Q: The target is a tetratricopeptide repeat-containing protein from an unclassified Streptomyces: MRPALATGTGTGTGTDPIVLFRTAGALRRLGRYDEGLSAIDRAIDCLPPGDISVHADLVRERSLLCAALGLHQHRAPTRASSGVPS

The starting binder is a nanobody, numbered sequentially along its chain: QVQLQESGGGLVQAGGSLRLSCAASGTDFSYNNFGWYRQAPGKERELVAGISSGGIPHYADSVKSRFTISRDNAKNTVYLQMNSLKPEDTAVYYCAARDTRTVGRDYWGQGTQVTVSS

Computed backbone of the complex, before any changes:
């Protein structure tokens, strides 16, 4: 399986789900959660049924990214401090 | 339980066309990735085409430009339009499904025979 980025770093990640998975993990570790979630959703879309190689890893990575976004959104107090009745 | 039912196979002459259908039930169709696989006698099963839950298709090089995968979420059905058929396309064709939200097994249909005569 040839990498989709044979010509450039961080560009042309293509539709290789293994590359997209690694990209999502790196983005999550950098705190770039929205970009990571986009990459992992693309990885999931690119992995056909019958290919069981990384599916469980993709679902787990997505779970981590969603948790980080929820935690990140939860620590953004603009909504809670706006005075909206609750 | 997920059930996949293929139909539309048969005998066709080289250069002809067939449309395979895969009707899915027992799952939320819109969250599934689907694929068409084929297996000829004496060969390993191979991916022919896949379509993501978002409708993005992927093709094996051997069928690119000749085959078109599509999905109809309203009818819970995946299609494989096969044009310009060749004798080497002769195989049993299988529909496969995966729920993209869960870690679980993939689901497979029973298969439909496609035979391309020269």
């Amino acid at each position: 399986m040839r990498p989709a980025l044979a010509t450039g770093t961080g560009t042309g990640t293509g539709t290789d789900p293994i590359v997209l998975f690694r990209t999502a993990g790196a983005l999550r570790r950098l705190g770039r959660y929205d970009e990571g979630l986009s990459a992992i959703d693309r990885a999931i879309d690119c992995l056909p049924p019958g290919d069981i190689s990384v599916h469980a890893d993709l679902v787990r990575e997505r779970s981590l990214l969603c948790a980080a976004l929820g935690l990140h959104q939860h620590r953004a107090p603009t909504r809670a401090s706006s005075g909206v009745p609750s | 339980q997920v059930q996949l039912q293929e139909s539309g196979g048969g005998l066709v002459q080289a250069g002809g066309s067939l449309r395979l259908s895969c009707a899915a039930s027992g799952t939320d169709f819109s969250y599934n990735n689907f694929g068409w696989y084929r297996q000829a006698p004496g060969k390993e099963r191979e991916l022919v085409a896949g379509i993501s839950s978002g409708g993005i298709p992927h093709y094996a090089d051997s069928v690119k430009s000749r085959f078109t995968i599509s999905r109809d979420n309203a009818k819970n059905t995946v299609y494989l339009q096969m044009n310009s058929l060749k004798p080497e396309d002769t195989a049993v064709y299988y529909c496969a499904a995966r729920d993209t939200r869960t870690v679980g097994r993939d689901y497979w249909g029973q298969g439909t025979q496609v035979t391309v005569s020269s």

A: All structures and binding effects here are computed predictions, not measurements.

Q: Is N33H, in CDR1, likely to make the binder stickier toward the target?

A: No, likely much less sticky. In the parent, the best design so far, Asn33 hydrogen-bonds to the backbone of target Ile44 and Leu47. The mutant has no reliable placement, perhaps because a histidine ring cannot reproduce the small amide's bonding geometry.

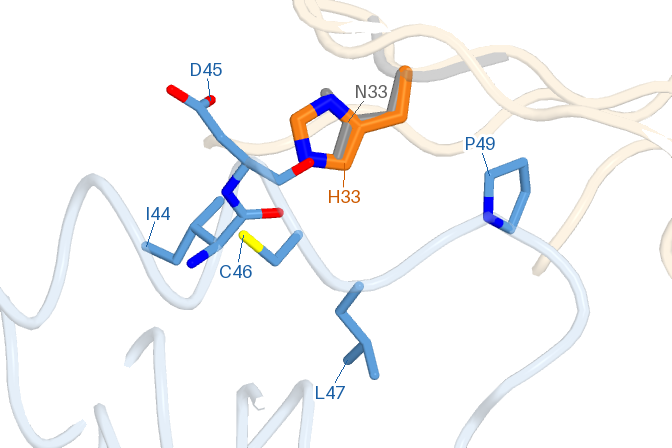
N33H near target Ile44, Leu47 and Pro49, with the old side chain gray, the new one orange and target residues blue. Throughout, dashed lines are the polar contacts of just the one model drawn; the text goes by what most predictions agree on, which may be fewer bonds.

Q: Does the D99E mutant, in CDR3, enhance binding?

A: No, it is predicted to reduce binding. Binder Asp99 has no consistent contact with the target, and the mutant's position is uncertain, so the contacts don't explain why a longer acid hurts.

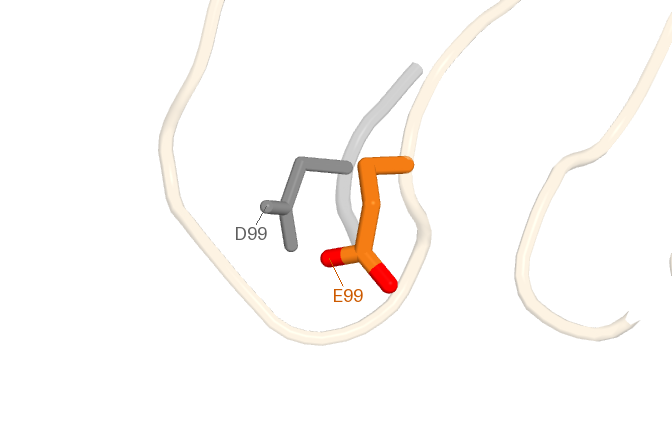
D99E, with no target residue near enough to show.

Q: Does A96E, at the base of CDR3, compromise recognition of the target?

A: Yes, predicted recognition is badly compromised. Binder Ala96 rests its methyl group against target Pro49, whereas the mutant finds no convincing fit. Burying a charge beside that nonpolar ring is probably costly.

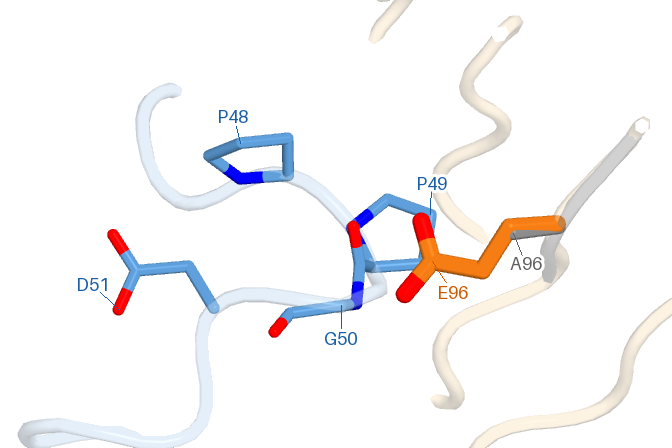
A96E beside target Pro48, Pro49, Gly50 and Asp51.

Q: Is F34V/A97Y likely to make the binder stickier?

A: No, likely less sticky. Phe34 in CDR1 and Ala97 in CDR3 only graze target Pro49, and the mutant's contacts are uncertain. Shrinking one while enlarging the other may disturb the nanobody's own packing, though neither edit can be singled out.

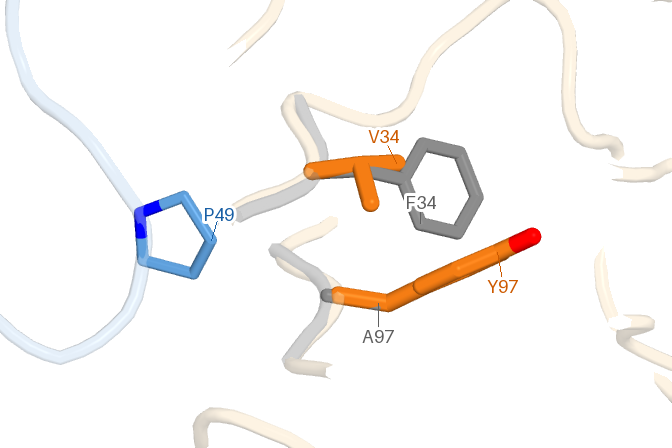
F34V/A97Y with target Pro49.

Q: Does the F34S/R101I mutant enhance binding?

A: No, modelled binding falls sharply, with no clear docking position. Binder Phe34 only brushes target Pro49, and Arg101 in CDR3 has no lasting partner on the target. The damage may be indirect, through losing a bulky residue that supports CDR1 or changing the charge of CDR3.

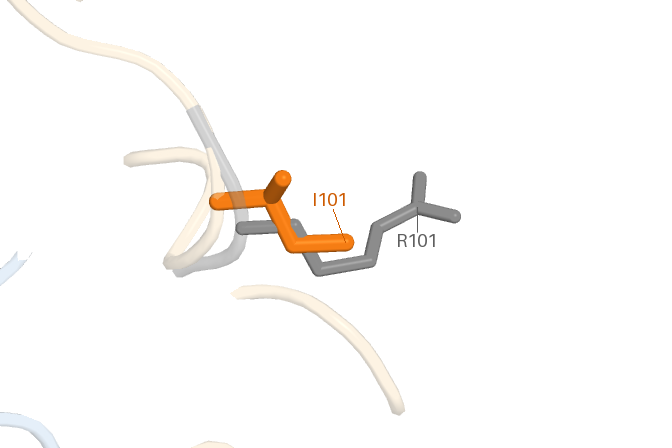
The R101I edit, with no target residue near enough to show.

Q: Does H58S/D99L compromise recognition?

A: Yes, recognition is expected to suffer. Neither His58 in CDR2 nor Asp99 in CDR3 holds on to the target in the parent, and the mutant cannot be placed reliably. The contacts leave this loss unexplained.

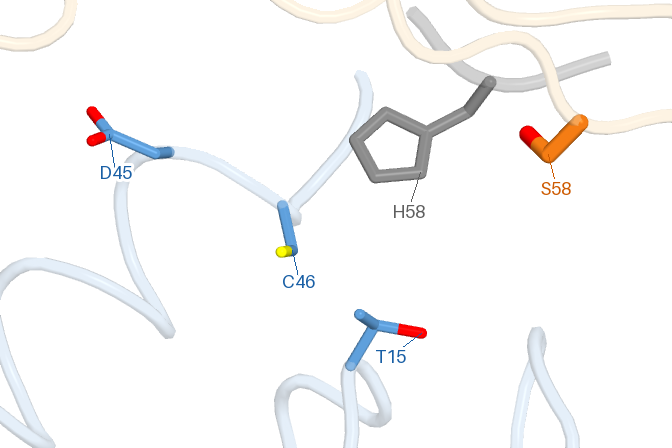
The H58S edit with target Thr15, Asp45 and Cys46.

Q: Is N33W/S52W likely to give a stickier binder?

A: No, likely far less sticky. Binder Asn33 bonds to the backbone of target Ile44 and Leu47, while Ser52 in CDR2 lies against target Asp45. No dependable complex emerges with two tryptophans, which suggests too much bulk at one or both of these close contacts.

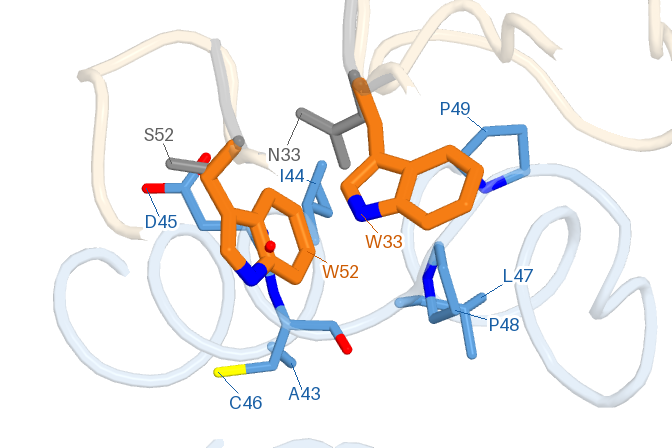
N33W/S52W along the target stretch from Ala43 to Pro49.

Q: Does F34I by itself enhance binding?

A: No, predicted binding is about the same, so the parent stays. The binder shifts, but its Ile34 skims target Pro49 just as Phe34 does. An aromatic ring appears dispensable here, at least when a sizeable hydrophobic side chain replaces it.

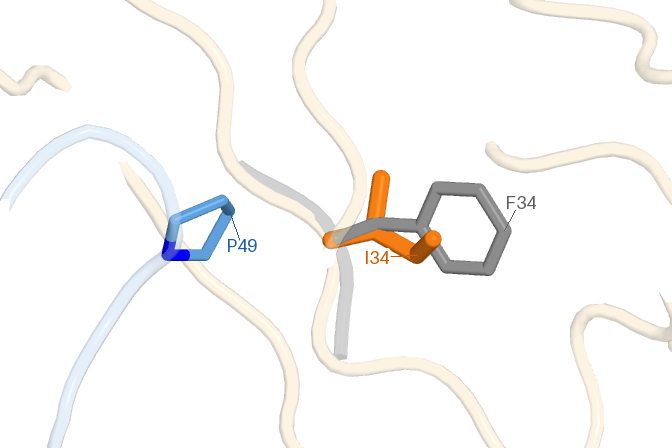
F34I with target Pro49.

Q: Does H58K compromise recognition?

A: No, computed recognition is essentially unaffected, and the edit is not kept. Binder His58 has no regular target contact, and in a shifted complex Lys58 only just reaches target Cys46. The added charge gains no salt bridge, which may be why it matters so little.

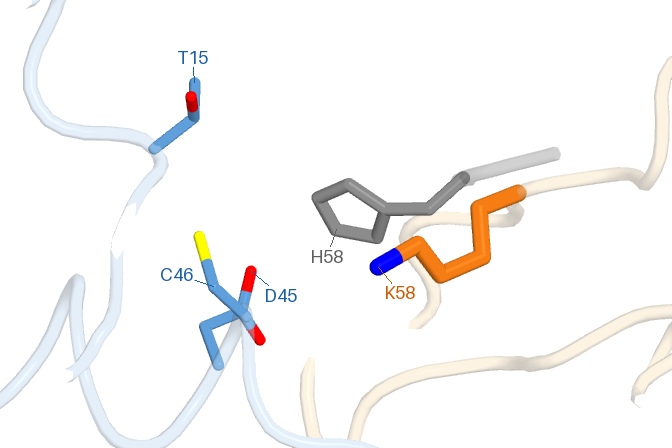
H58K with target Thr15, Asp45 and Cys46.

Q: Is A96F likely to make the binder stickier?

A: No, likely unchanged, so the parent stays. Binder Phe96 loses alanine's packing against target Pro49, and the nanobody repositions. Its Asn33 gives up the backbone bonds to target Ile44 and Leu47, as does framework Tyr37 with target Pro49. In exchange, binder Asn33 bonds to target Asp45, while binder Ser52 and His58 meet target Asp41 and Arg42, respectively. The gains seem to offset the losses.

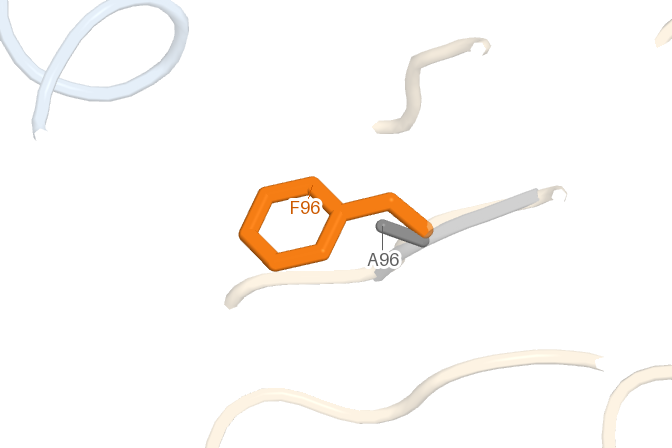
A96F, with no target residue near enough to show.

Q: Does the F34W/D106L mutant enhance binding?

A: No, it is predicted to reduce binding greatly, leaving no well-defined complex. Asp106 in CDR3 sits against target Pro49 and hydrogen-bonds to the backbone of target Gly50, a bond leucine's side chain cannot make. Tryptophan may also crowd binder position 34, at the edge of target Pro49, so either edit could contribute.

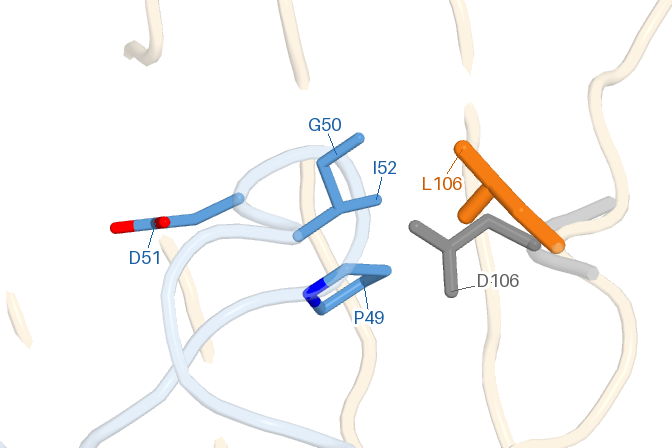
The D106L edit beside target Pro49, Gly50, Asp51 and Ile52.

Q: Does D99N/T100I, in CDR3, compromise recognition?

A: No, modelled recognition is about the same, and the pair is not kept. Binder Ile100 preserves threonine's packing against target Ile44, and Asn99 gains a faint contact with target His55. However, binder Arg101 approaches the like-charged target Arg62, and binder Asn33 loses its bond to target Leu47, possibly cancelling any benefit.

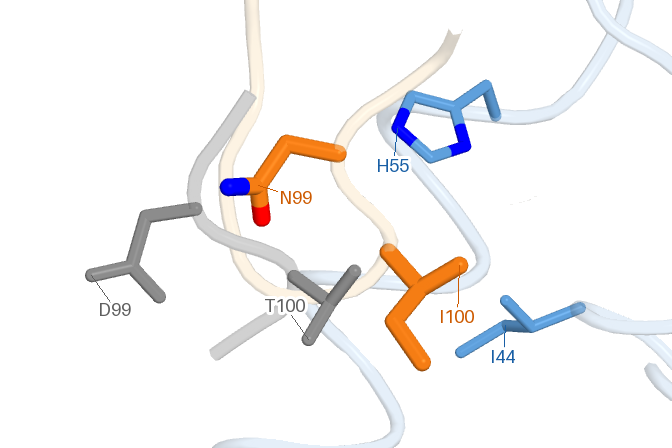
D99N/T100I with target Ile44 and His55.

Q: Is S53F/T100V likely to make the binder stickier?

A: No, likely less sticky. In the parent, Ser53 in CDR2 grazes target Asp45 and Thr100 leans on target Ile44; the mutant's contacts are unclear. Valine is close to threonine in shape, so a bulky phenyl ring beside the acid is a plausible cause, but the edits are not separated.

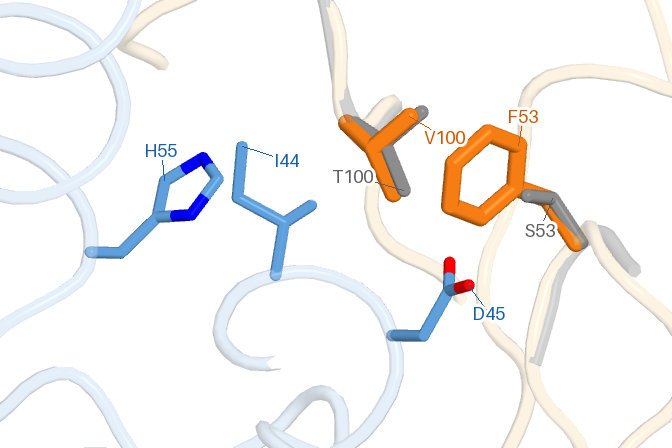
S53F/T100V with target Ile44, Asp45 and His55.

Q: Does the F34Y mutant enhance binding?

A: Yes, it is predicted to enhance binding, and it becomes the parent. The binder shifts, yet its Tyr34 touches target Pro49 as lightly as Phe34 does. The added hydroxyl might alter how CDR1 sits, but the contacts don't account for the gain.

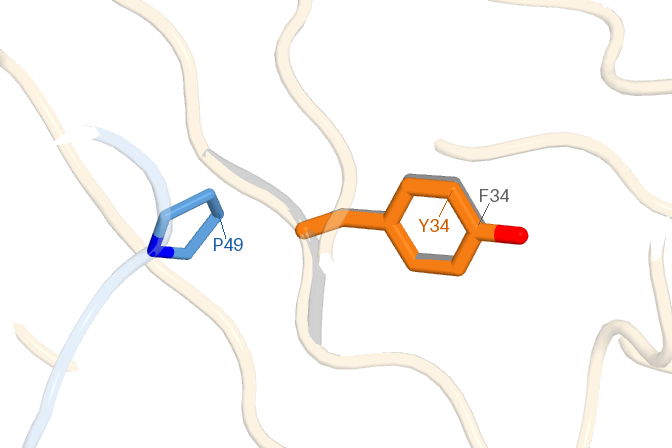
F34Y with target Pro49.

Q: Does adding G35R/R105M compromise recognition?

A: Yes, predicted recognition is severely compromised, with no trustworthy placement. Gly35 in CDR1 lies just within reach of target Pro49, while Arg105 in CDR3 has no stable target contact. There may be no room for arginine in place of glycine, although the methionine could also matter.

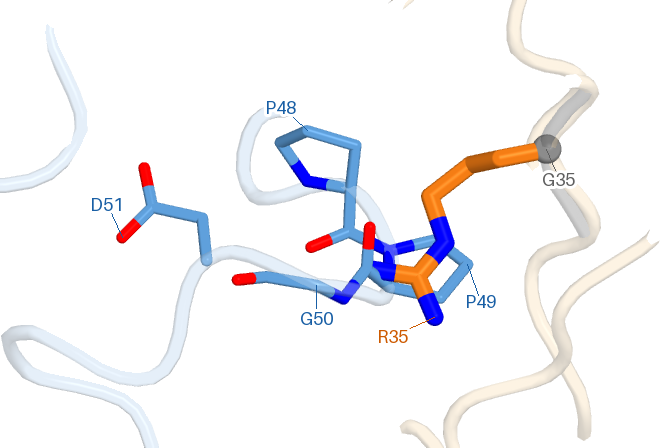
The G35R edit beside target Pro48, Pro49, Gly50 and Asp51.

Q: Is S52T/A96S likely to make the binder stickier?

A: No, likely much less sticky. Binder Ser52 and Ala96 fit against target Asp45 and Pro49, respectively, and the mutant settles into no clear arrangement. Both edits look mild, but an extra methyl at a snug site or a hydroxyl against a nonpolar ring could each be costly.

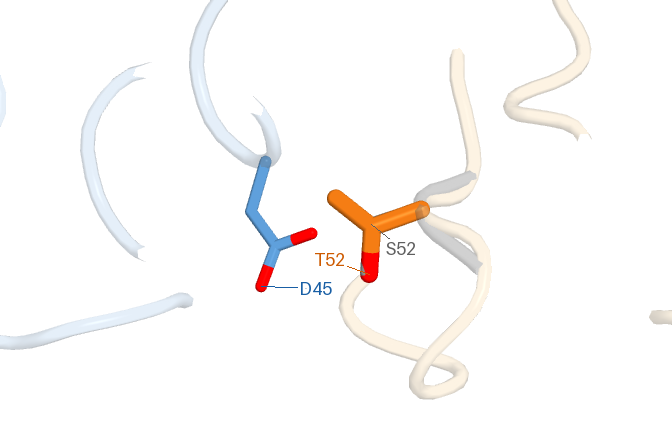
The S52T edit beside target Asp45.

Q: Does the N33L/Y34K mutant enhance binding?

A: No, computed binding drops steeply, and the new contacts are uncertain. Leucine lacks the amide that links binder Asn33 to the backbone of target Ile44 and Leu47. Lysine also puts a charge where binder Tyr34 skims target Pro49, which might unsettle CDR1.

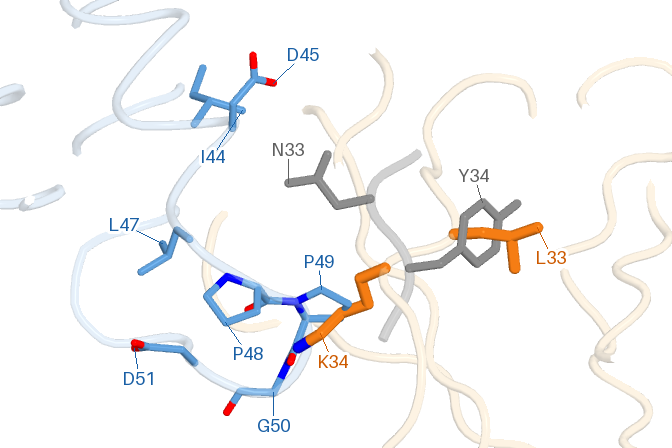
N33L/Y34K near target Ile44, Leu47 and Pro49.

Q: Does Y34F/G54R compromise recognition?

A: No, predicted recognition improves greatly, and this mutant becomes the parent. Binder position 34 returns to phenylalanine, still only brushing target Pro49. Gly54 in CDR2 has no persistent target contact, but in the shifted complex Arg54 lies against target Asp41 and Asp45 and forms a salt bridge with Asp45. These acids sit one helical turn apart, an arrangement that should suit a long, positive side chain.

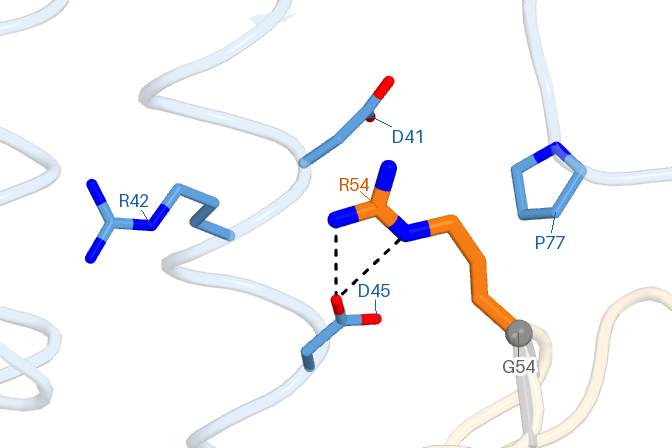
The G54R edit with target Asp41, Arg42, Asp45 and Pro77.

Q: Which design comes out best overall?

A: The predictions favor that latest parent: QVQLQESGGGLVQAGGSLRLSCAASGTDFSYNNFGWYRQAPGKERELVAGISSRGIPHYADSVKSRFTISRDNAKNTVYLQMNSLKPEDTAVYYCAARDTRTVGRDYWGQGTQVTVSS

Because Y34F undoes F34Y, it differs from the start only by G54R, so that edit accounts for its large predicted gain over the starting binder. Confidence in the modelled interface is moderate.

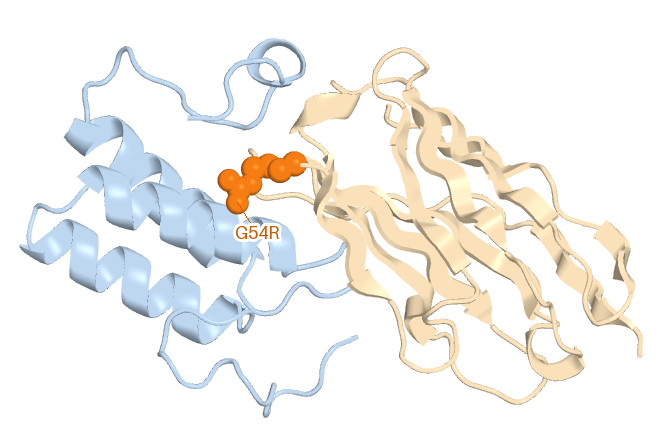
The whole final complex, with the target pale blue, the binder pale orange and the G54R side chain as orange spheres.

Q: What does this target want from a binder?

A: The predictions favor a close fit around the target loop from Leu47 to Asp51, combining packing with hydrogen bonds to its backbone. The binder's small Ala96 meets target Pro49, while its hydrophobic framework residues Leu47 and Trp108 cover target Pro48 and Gly50. Polar binder side chains supply the backbone bonds: Asn33 to target Ile44 and Leu47, Tyr37 to target Pro49, Arg98 to target Pro48 and Asp51, and Asp106 to target Gly50.

Beside that loop, they favor arginine at binder position 54, facing target Asp41 and Asp45, with the binder's small Ser52 bonding to Asp45 and its Ile56 resting against the same acid. CDR3 adds Thr100 against target Ile44, a backbone bond from Thr102 to target His55, and nonpolar Val103 against target Ala56 and Val59. Binder Tyr31 reaches target Ala76 and Pro77. Many of these positions are never varied, so their roles rest on the modelled structure alone.

The predictions disfavor histidine at binder position 33 and glutamate at 96, while phenylalanine at 96 rearranges the interface for no gain. Mutants that enlarge binder Gly35 or Ser52, or make Asn33 or Asp106 hydrophobic, also fare badly, although each carries a second edit. Binder position 34 accepts phenylalanine, isoleucine or tyrosine, with tyrosine preferred in the starting background and untested alongside Arg54. Overall, the predictions favor preserving the compact fit around target Pro49 and adding positive charge where it can reach the target's acidic helix.